# Side-chain replacements in a minibinder against an ArsR-type protein

A lone tryptophan marks the binding site on the target, an HTH ArsR-type domain-containing protein from Eubacteriales. The site is mostly helical and mixes nonpolar side chains with polar and charged ones. The binder is a 72-residue minibinder that lays two helices against it. Every structure and outcome here is computed rather than measured, so effects on binding are plausible estimates at best.

Target sequence: MNELENLKQLEDEFKECRPVLTAIGDETRQLIILSLSKGSYPGMRVGEISRRTNLSRPAVSHHLKILKEAKIVNVVKQGTMNFYHINNPKKSGLVLMKALFSHLEEFMVDCWKMNLDETEI

Starting binder sequence: MSRKERGMLAVILFVKAMQKKPPEKMSKKEAKKLASGFRKIMKYFEGEEEEDDEEIDEVLEEFEELLEELEN

Computed backbone of the complex, before any changes:
């Protein structure tokens, strides 16, 4: 795989990660994430999240939609109730970030090796 | 602090560092720390052993130090 293909892959991975970075980068959503992280499966309803964060129910619902679209949280339905929880890391947007940053780290290590040893890449 | 809470806090600190200094302005050392730290976070989410708690606590400390440097 040549350098142009590697750079293009990194660019595509950054584009895919941007919604995840934006979703997690909001201070209000960070409070929600940490609240959900304290809970047990199947998760918390909007009312519980609202009480724990001191946010209105509409604000919580808005932020949960953003987190769900970024695949950071998921929802489980039990009857008419919706329970929100932190998504399985293997199915979440965090997987895209893992691939990107592992690939970037390898690229940077390989560039350093090119100055000392050019056996690979 | 619970295992899940540790992991998500580390993710939040990672994102905060990225917001403080754009990736294109990061040094190779900073980028390597963040990439290595994030890989440890993902391993922590997949791991089942208490020994990983020490590794993730080290990541938390490294990211907090980075954020303090970026605030100054």
């Amino acid at each position: 795989m040549n350098e142009l293909e590697n750079l293009k892959q990194l660019e595509d991975e950054f584009k895919e990660c941007r919604p995840v970075l934006t979703a997690i980068g909001d201070e209000t959503r960070q409070l929600i994430i940490l609240s959900l992280s304290k809970g047990s499966y199947p998760g918390m309803r909007v009312g519980e999240i609202s009480r724990r964060t001191n946010l209105s129910r509409p604000a919580v619902s808005h932020h949960l939609k953003i987190l769900k679209e970024a695949k950071i949280v998921n929802v489980v339905k039990q009857g008419t109730m919706n329970f929100y929880h932190i998504n399985n890391p293997k199915k979440s947007g965090l997987v895209l970030m893992k691939a990107l940053f592992s690939h970037l780290e390898e690229f940077m290590v390989d560039c350093w090796k090119m100055n000392l040893d050019e056996t690979e890449i | 602090m619970s295992r899940k809470e540790r992991g998500m806090l580390a993710v939040i600190l990672f994102v905060k560092a990225m917001q403080k200094k754009p990736p294109e302005k990061m040094s190779k050392k900073e980028a390597k720390k963040l990439a290595s730290g994030f890989r440890k976070i993902m391993k922590y989410f997949e791991g089942e052993e208490e020994e990983d708690d020490e590794e993730i606590d080290e990541v938390l400390e490294e990211f907090e130090e980075l954020l303090e440097e970026l605030e100054n």

In the starting model, the binder's first helix runs from target Ser37 toward Gly25, while its second lies along the target between Pro89 and Met108. Each candidate makes one replacement in the best design so far.

1. The modeled complex suggests that Phe45Gly greatly loosens binding relative to the starting design. Binder Phe45, on the second helix, rests against target Pro89 and Leu94; with glycine there, the binder cannot be placed reliably. Glycine removes the nonpolar side chain and also favors helices poorly, and either effect could account for the loss. Phenylalanine stays.

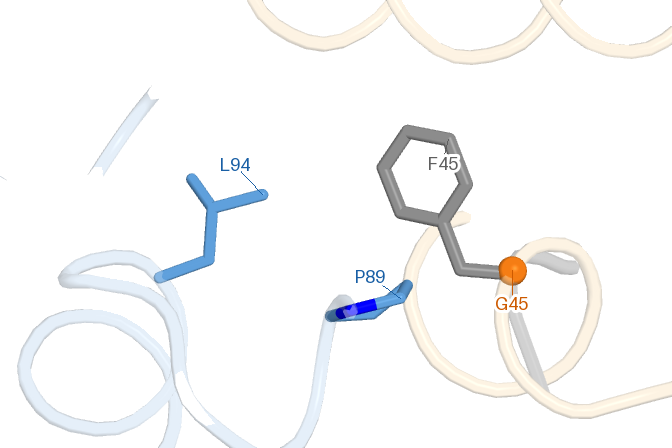
Phe45Gly beside target Pro89 and Leu94, with the old side chain in gray, the new residue in orange and target residues in blue. Only one of the repeated predictions is pictured each time, with dashes for its possible hydrogen bonds; a bond that most other predictions lack is treated as absent in the text.

2. The Lys4Gln variant looks, in the prediction, like a better binder than the starting design. Binder Lys4, early in the first helix, simply leans on target Ser37. Glutamine keeps that contact, adds a hydrogen bond to the Ser37 backbone and reaches target Ile86. Its neutral amide probably suits this backbone site better than a charged amine does. Lys4Gln is carried forward.

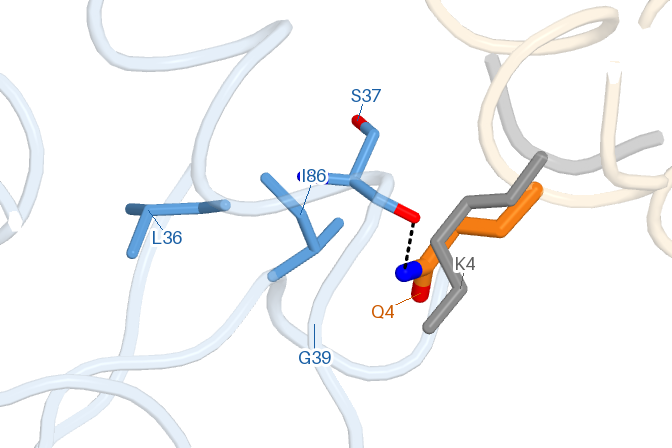
Lys4Gln with target Leu36, Ser37, Gly39 and Ile86.

3. According to the prediction, the Ile12Arg variant binds far worse than the best design so far. Binder Ile12, midway along the first helix, nestles against target Gln30, Ile33 and Leu34. The arginine candidate has no dependable docked arrangement, presumably because a long, charged side chain cannot reproduce isoleucine's fit on this largely nonpolar patch. Isoleucine is retained.

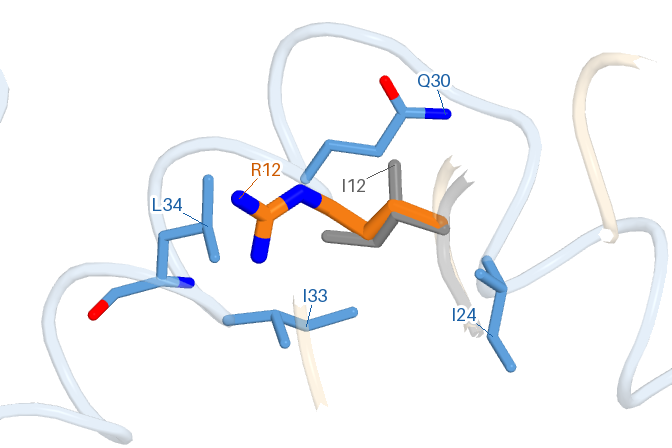
Ile12Arg superimposed on the earlier design's pose, with target Ile24, Gln30, Ile33 and Leu34.

4. Introduced into the binder, Phe38Val lowers the predicted affinity. Phe38, on the second helix, lies against target Met97 and Lys98, whereas valine meets target Phe101 instead. Other binder residues shift too: Met8 trades target Ser37 for Leu94, Met42 trades Leu94 for Phe101, and Met18 loses Phe101. Valine seems too small to fill the ring's place, and it is not kept.

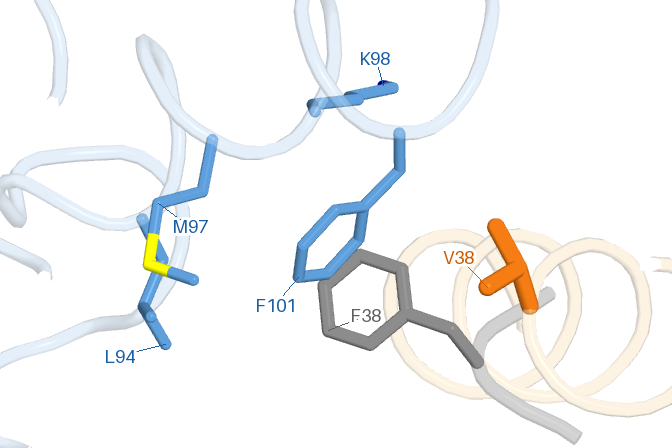
Phe38Val with target Leu94, Met97, Lys98 and Phe101.

5. The computed affinity conferred by Lys25Ala roughly equals that of the best design so far. Position 25 lies in the binder's loop between the two interface helices, and neither residue makes lasting contact with the target, which probably explains the indifference. Binder Leu9 gains a contact with target Leu34, without evident benefit. The replacement is not adopted.

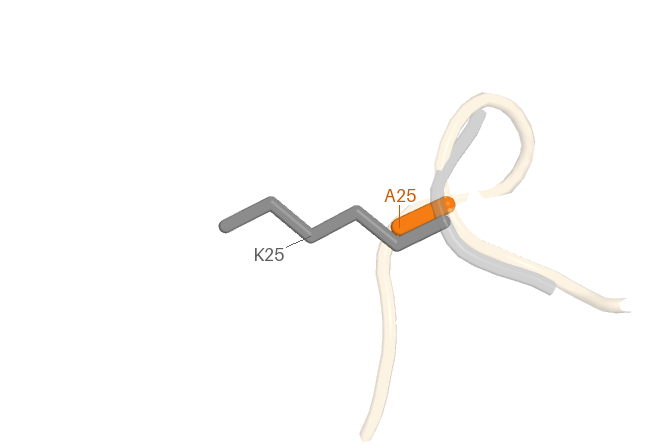
Lys25Ala, with the old binder superimposed on the new pose and no target residue near enough to draw.

6. Judged against the best design so far, the Phe45Glu variant's predicted hold on the target is looser. Where the binder's phenylalanine covers target Pro89 and Leu94, glutamate only grazes Pro89. A carboxylate is costly to remove from water, and these two nonpolar residues likely offer it little in return. The candidate is set aside.

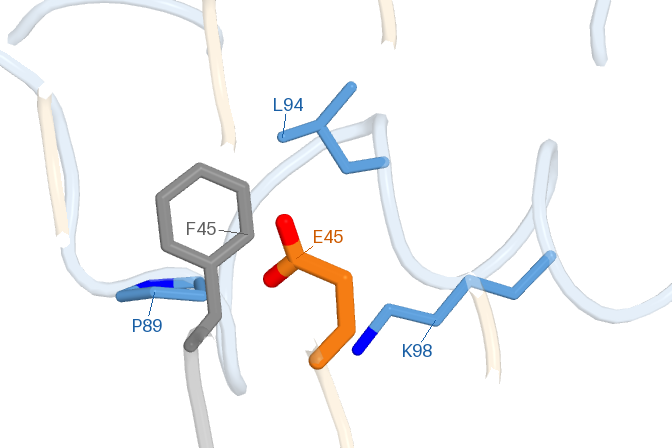
Phe45Glu with target Pro89, Leu94 and Lys98.

7. Modeling suggests that Glu46Gln loosens binding compared with the best design so far. Binder Glu46, on the second helix, forms a salt bridge with target Lys98, which glutamine hardly contacts. Because the two side chains are nearly the same size and shape, the comparison points to the negative charge as the useful feature. Glutamate remains.

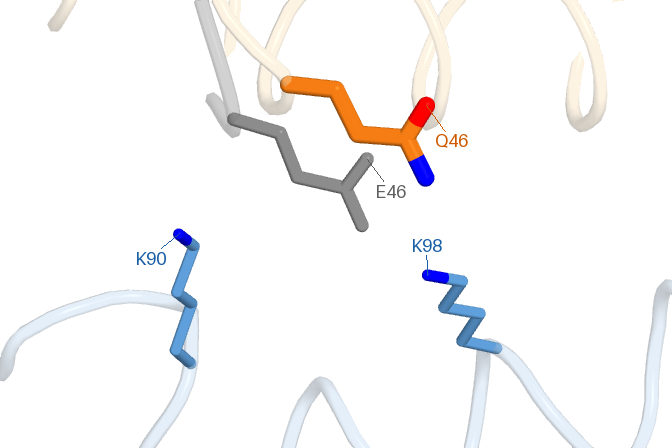
Glu46Gln with target Lys90 and Lys98.

8. The Ile12Ser variant looks like a much worse binder in the model than the best design so far. Isoleucine's contacts with target Gln30, Ile33 and Leu34 give way to a complex of uncertain geometry. Serine is small and polar, and probably leaves this patch uncovered. Like arginine at the same binder position, it is discarded.

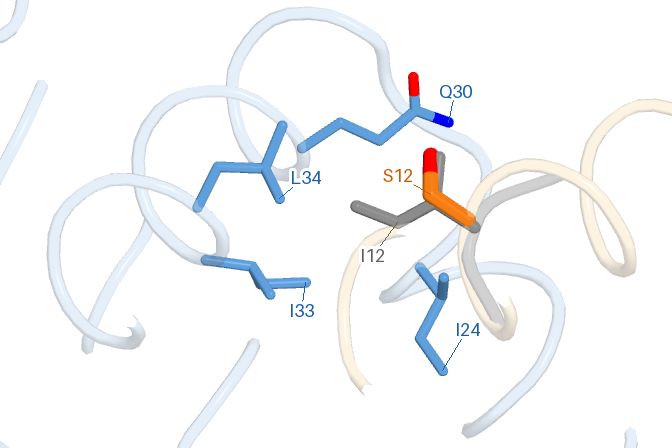
Ile12Ser superimposed on the earlier design's pose, with target Ile24, Gln30, Ile33 and Leu34.

9. The Phe38Glu variant is predicted to bind far worse than the best design so far. The binder loses the ring that meets target Met97 and Lys98, and no trustworthy placement emerges. Although glutamate might in principle pair with that lysine, this result and the valine result together suggest that the position needs nonpolar bulk. Phe38 stays.

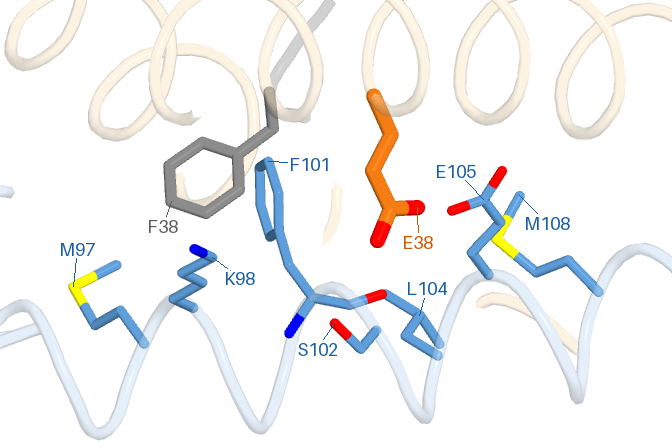
Phe38Glu among target residues including Met97, Lys98, Phe101 and Glu105.

10. Placed in the binder, Gln4Glu severely compromises the expected affinity. Gln4 hydrogen-bonds to the backbone of target Ser37 and touches Ile86; with glutamate, the model finds no convincing complex. Glutamate has nearly the same shape, but it is charged and lacks the amide's hydrogen bond donor. If the partner is a backbone carbonyl oxygen, an attraction would become a repulsion. Glutamine is kept.

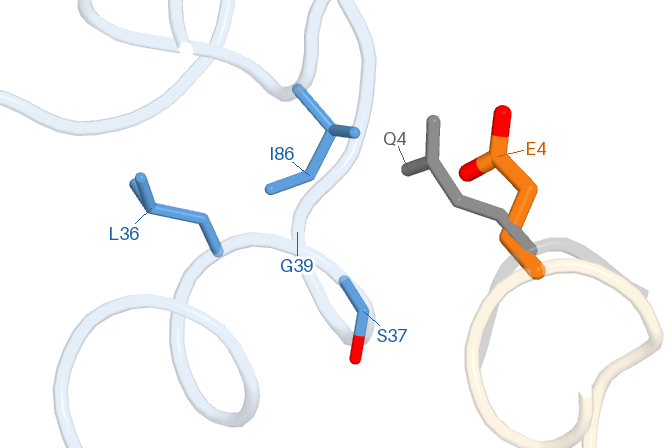
Gln4Glu with target Leu36, Ser37, Gly39 and Ile86.

11. The predicted affinity conferred by Gln19Leu trails that of the best design so far. Binder Gln19, late in the first helix, hydrogen-bonds to the backbone of target Gly25. Leucine's side chain cannot do so and only brushes target Leu21 and Gly25. Binder Val15, Met26 and Ala31 gain contacts with target Leu21, Met108 and Trp112, respectively, but these apparently do not repay the lost bond. The replacement is dropped.

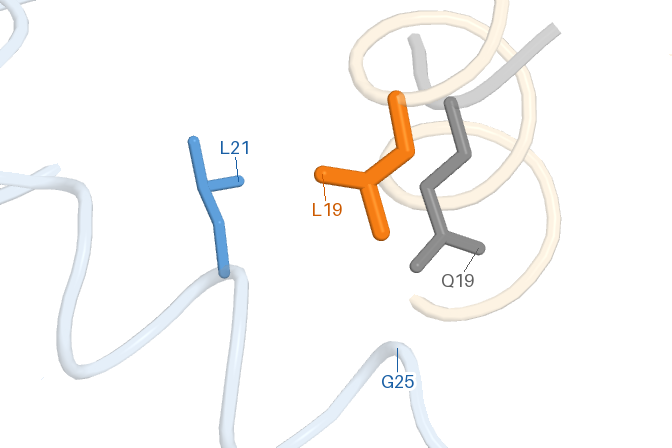
Gln19Leu with target Leu21 and Gly25.

12. Compared with the best design so far, the Ile12Leu variant has a far looser modeled hold on the target. Isoleucine fits against target Gln30, Ile33 and Leu34, yet its isomer leaves the binder's position unresolved. The two differ in branching rather than size or polarity, so shape may matter here, although the contacts do not explain so large a loss. Ile12 remains.

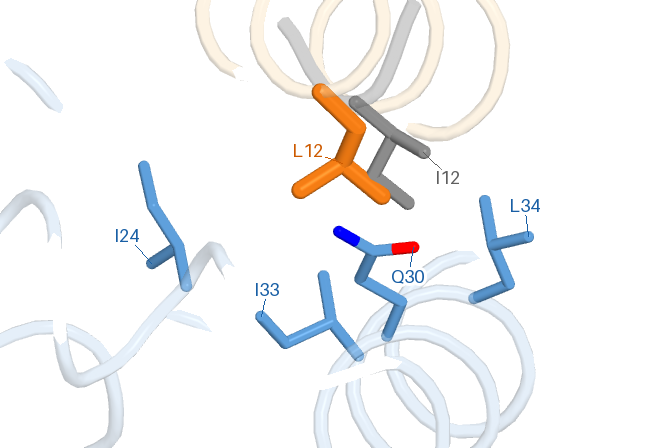
Ile12Leu with target Ile24, Gln30, Ile33 and Leu34.

13. The model indicates that Val11Trp greatly weakens binding relative to the best design so far. Binder Val11, on the first helix, sits against target Ile24 and Leu94, and the tryptophan candidate yields no reliable binding mode. A large indole ring probably cannot fit the space that accommodates valine without pushing the proteins apart. Valine is retained.

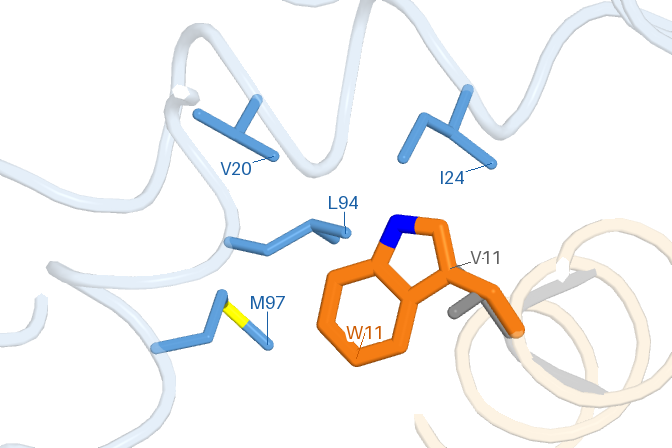
Val11Trp with target Val20, Ile24, Leu94 and Met97.

14. The Gln4Asn variant appears, by computation, to be a worse binder than the best design so far. Asparagine makes only a glancing contact with target Ser37, losing both the backbone hydrogen bond and the contact with Ile86. It keeps the amide but is one methylene shorter, so reach is the likely problem. Binder Leu9 picks up target Leu34 without making up the difference, and Gln4 stays.

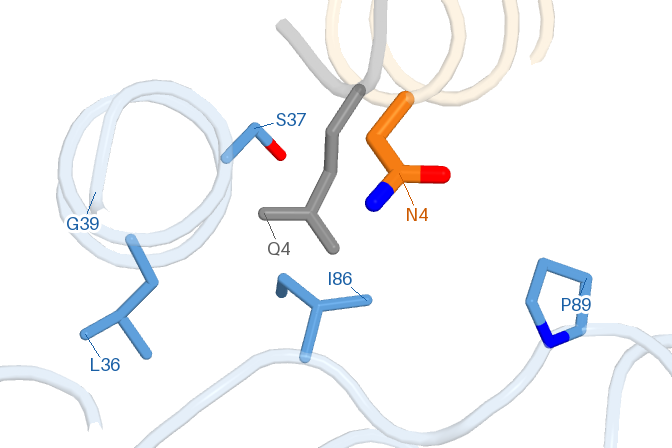
Gln4Asn with target Leu36, Ser37, Gly39, Ile86 and Pro89.

15. According to the prediction, the Val15Trp variant binds much more weakly than the best design so far. Binder Val15, one helical turn beyond Val11, also rests on target Ile24. With tryptophan, the model cannot settle on how the proteins meet. Crowding is again a reasonable inference, since this face of the helix lies close to the target. The candidate is rejected.

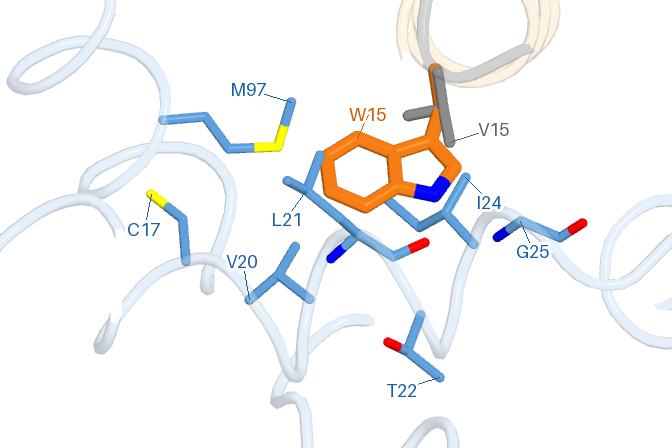
Val15Trp superimposed on the earlier design's pose, with target residues including Val20, Leu21, Ile24 and Gly25.

16. Introduced into the binder, Arg39Gln leaves the predicted affinity about the same. Arg39, on the second helix, forms a salt bridge with target Glu105, while glutamine hydrogen-bonds to target Ser102 instead. One polar interaction may compensate for the other, or neither may contribute much. With no clear gain, arginine is kept.

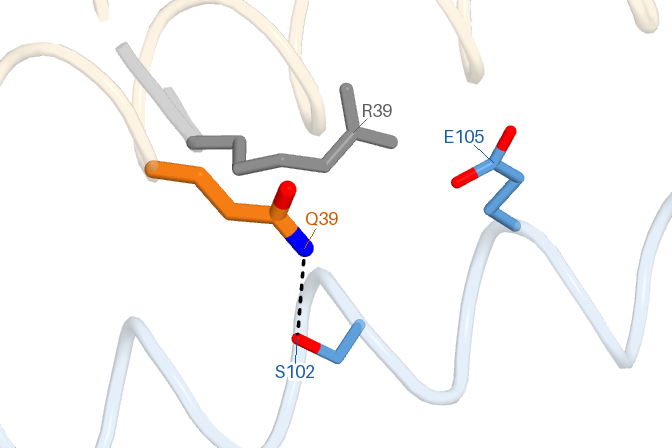
Arg39Gln with target Ser102 and Glu105.

17. The computed affinity conferred by Phe45Leu far exceeds that of the best design so far. Leucine keeps the contact with target Pro89 but gives up Leu94. Meanwhile, binder Met8 gains target Leu94, and binder Glu46 gains target Pro89. Unlike glycine or glutamate, leucine preserves a nonpolar side chain, and its smaller size may let its neighbors settle closer, though the contacts alone do not explain the size of the gain. Phe45Leu is carried forward.

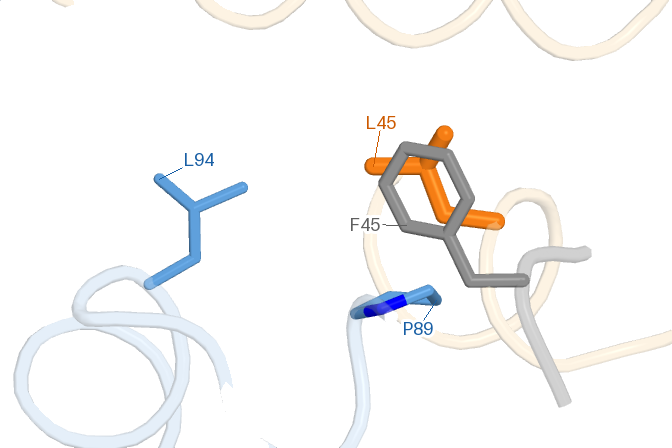
Phe45Leu with target Pro89 and Leu94.

The best design overall is Lys4Gln/Phe45Leu. It is predicted to bind far better than the starting design, and its interface is modeled with confidence.

Final binder sequence: MSRQERGMLAVILFVKAMQKKPPEKMSKKEAKKLASGFRKIMKYLEGEEEEDDEEIDEVLEEFEELLEELEN

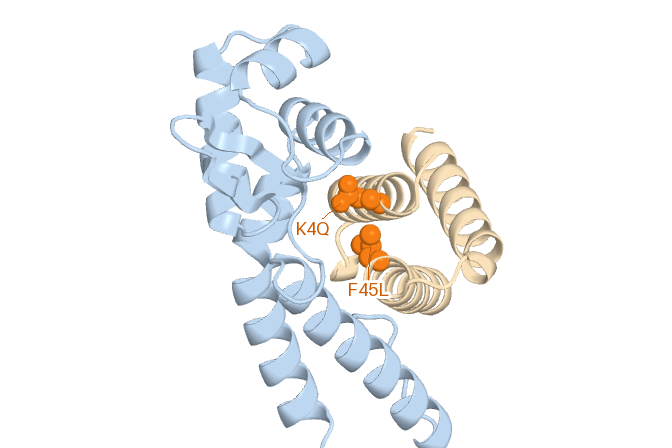
The final complex, with the target in pale blue, the binder in pale orange and the Lys4Gln/Phe45Leu side chains as orange spheres.

Against this target, the predictions favor a closely fitted nonpolar interface with polar contacts at its ends. On the binder's first helix, that means isoleucine at position 12, against target Gln30, Ile33 and Leu34, and compact valines at 11 and 15, against target Ile24. Glutamines at 4 and 19 flank them and hydrogen-bond to the target backbone at Ser37 and Gly25. Position 4 appears to need both a neutral amide and glutamine's length.

On the binder's second helix, the predictions favor a large nonpolar side chain such as phenylalanine at 38, against target Met97, Lys98 and Phe101. They prefer leucine to phenylalanine at 45, beside target Pro89, and a negative charge at 46 to pair with target Lys98. Binder positions 25 and 39 each tolerate the one replacement tried.

The models argue against tryptophan at binder position 11 or 15, glutamate at 4, 38 or 45, leucine at 19, and shrinking position 38 to valine or 45 to glycine. They also disfavor conservative-looking replacements that alter branching at 12, shorten the reach at 4 or remove the charge at 46.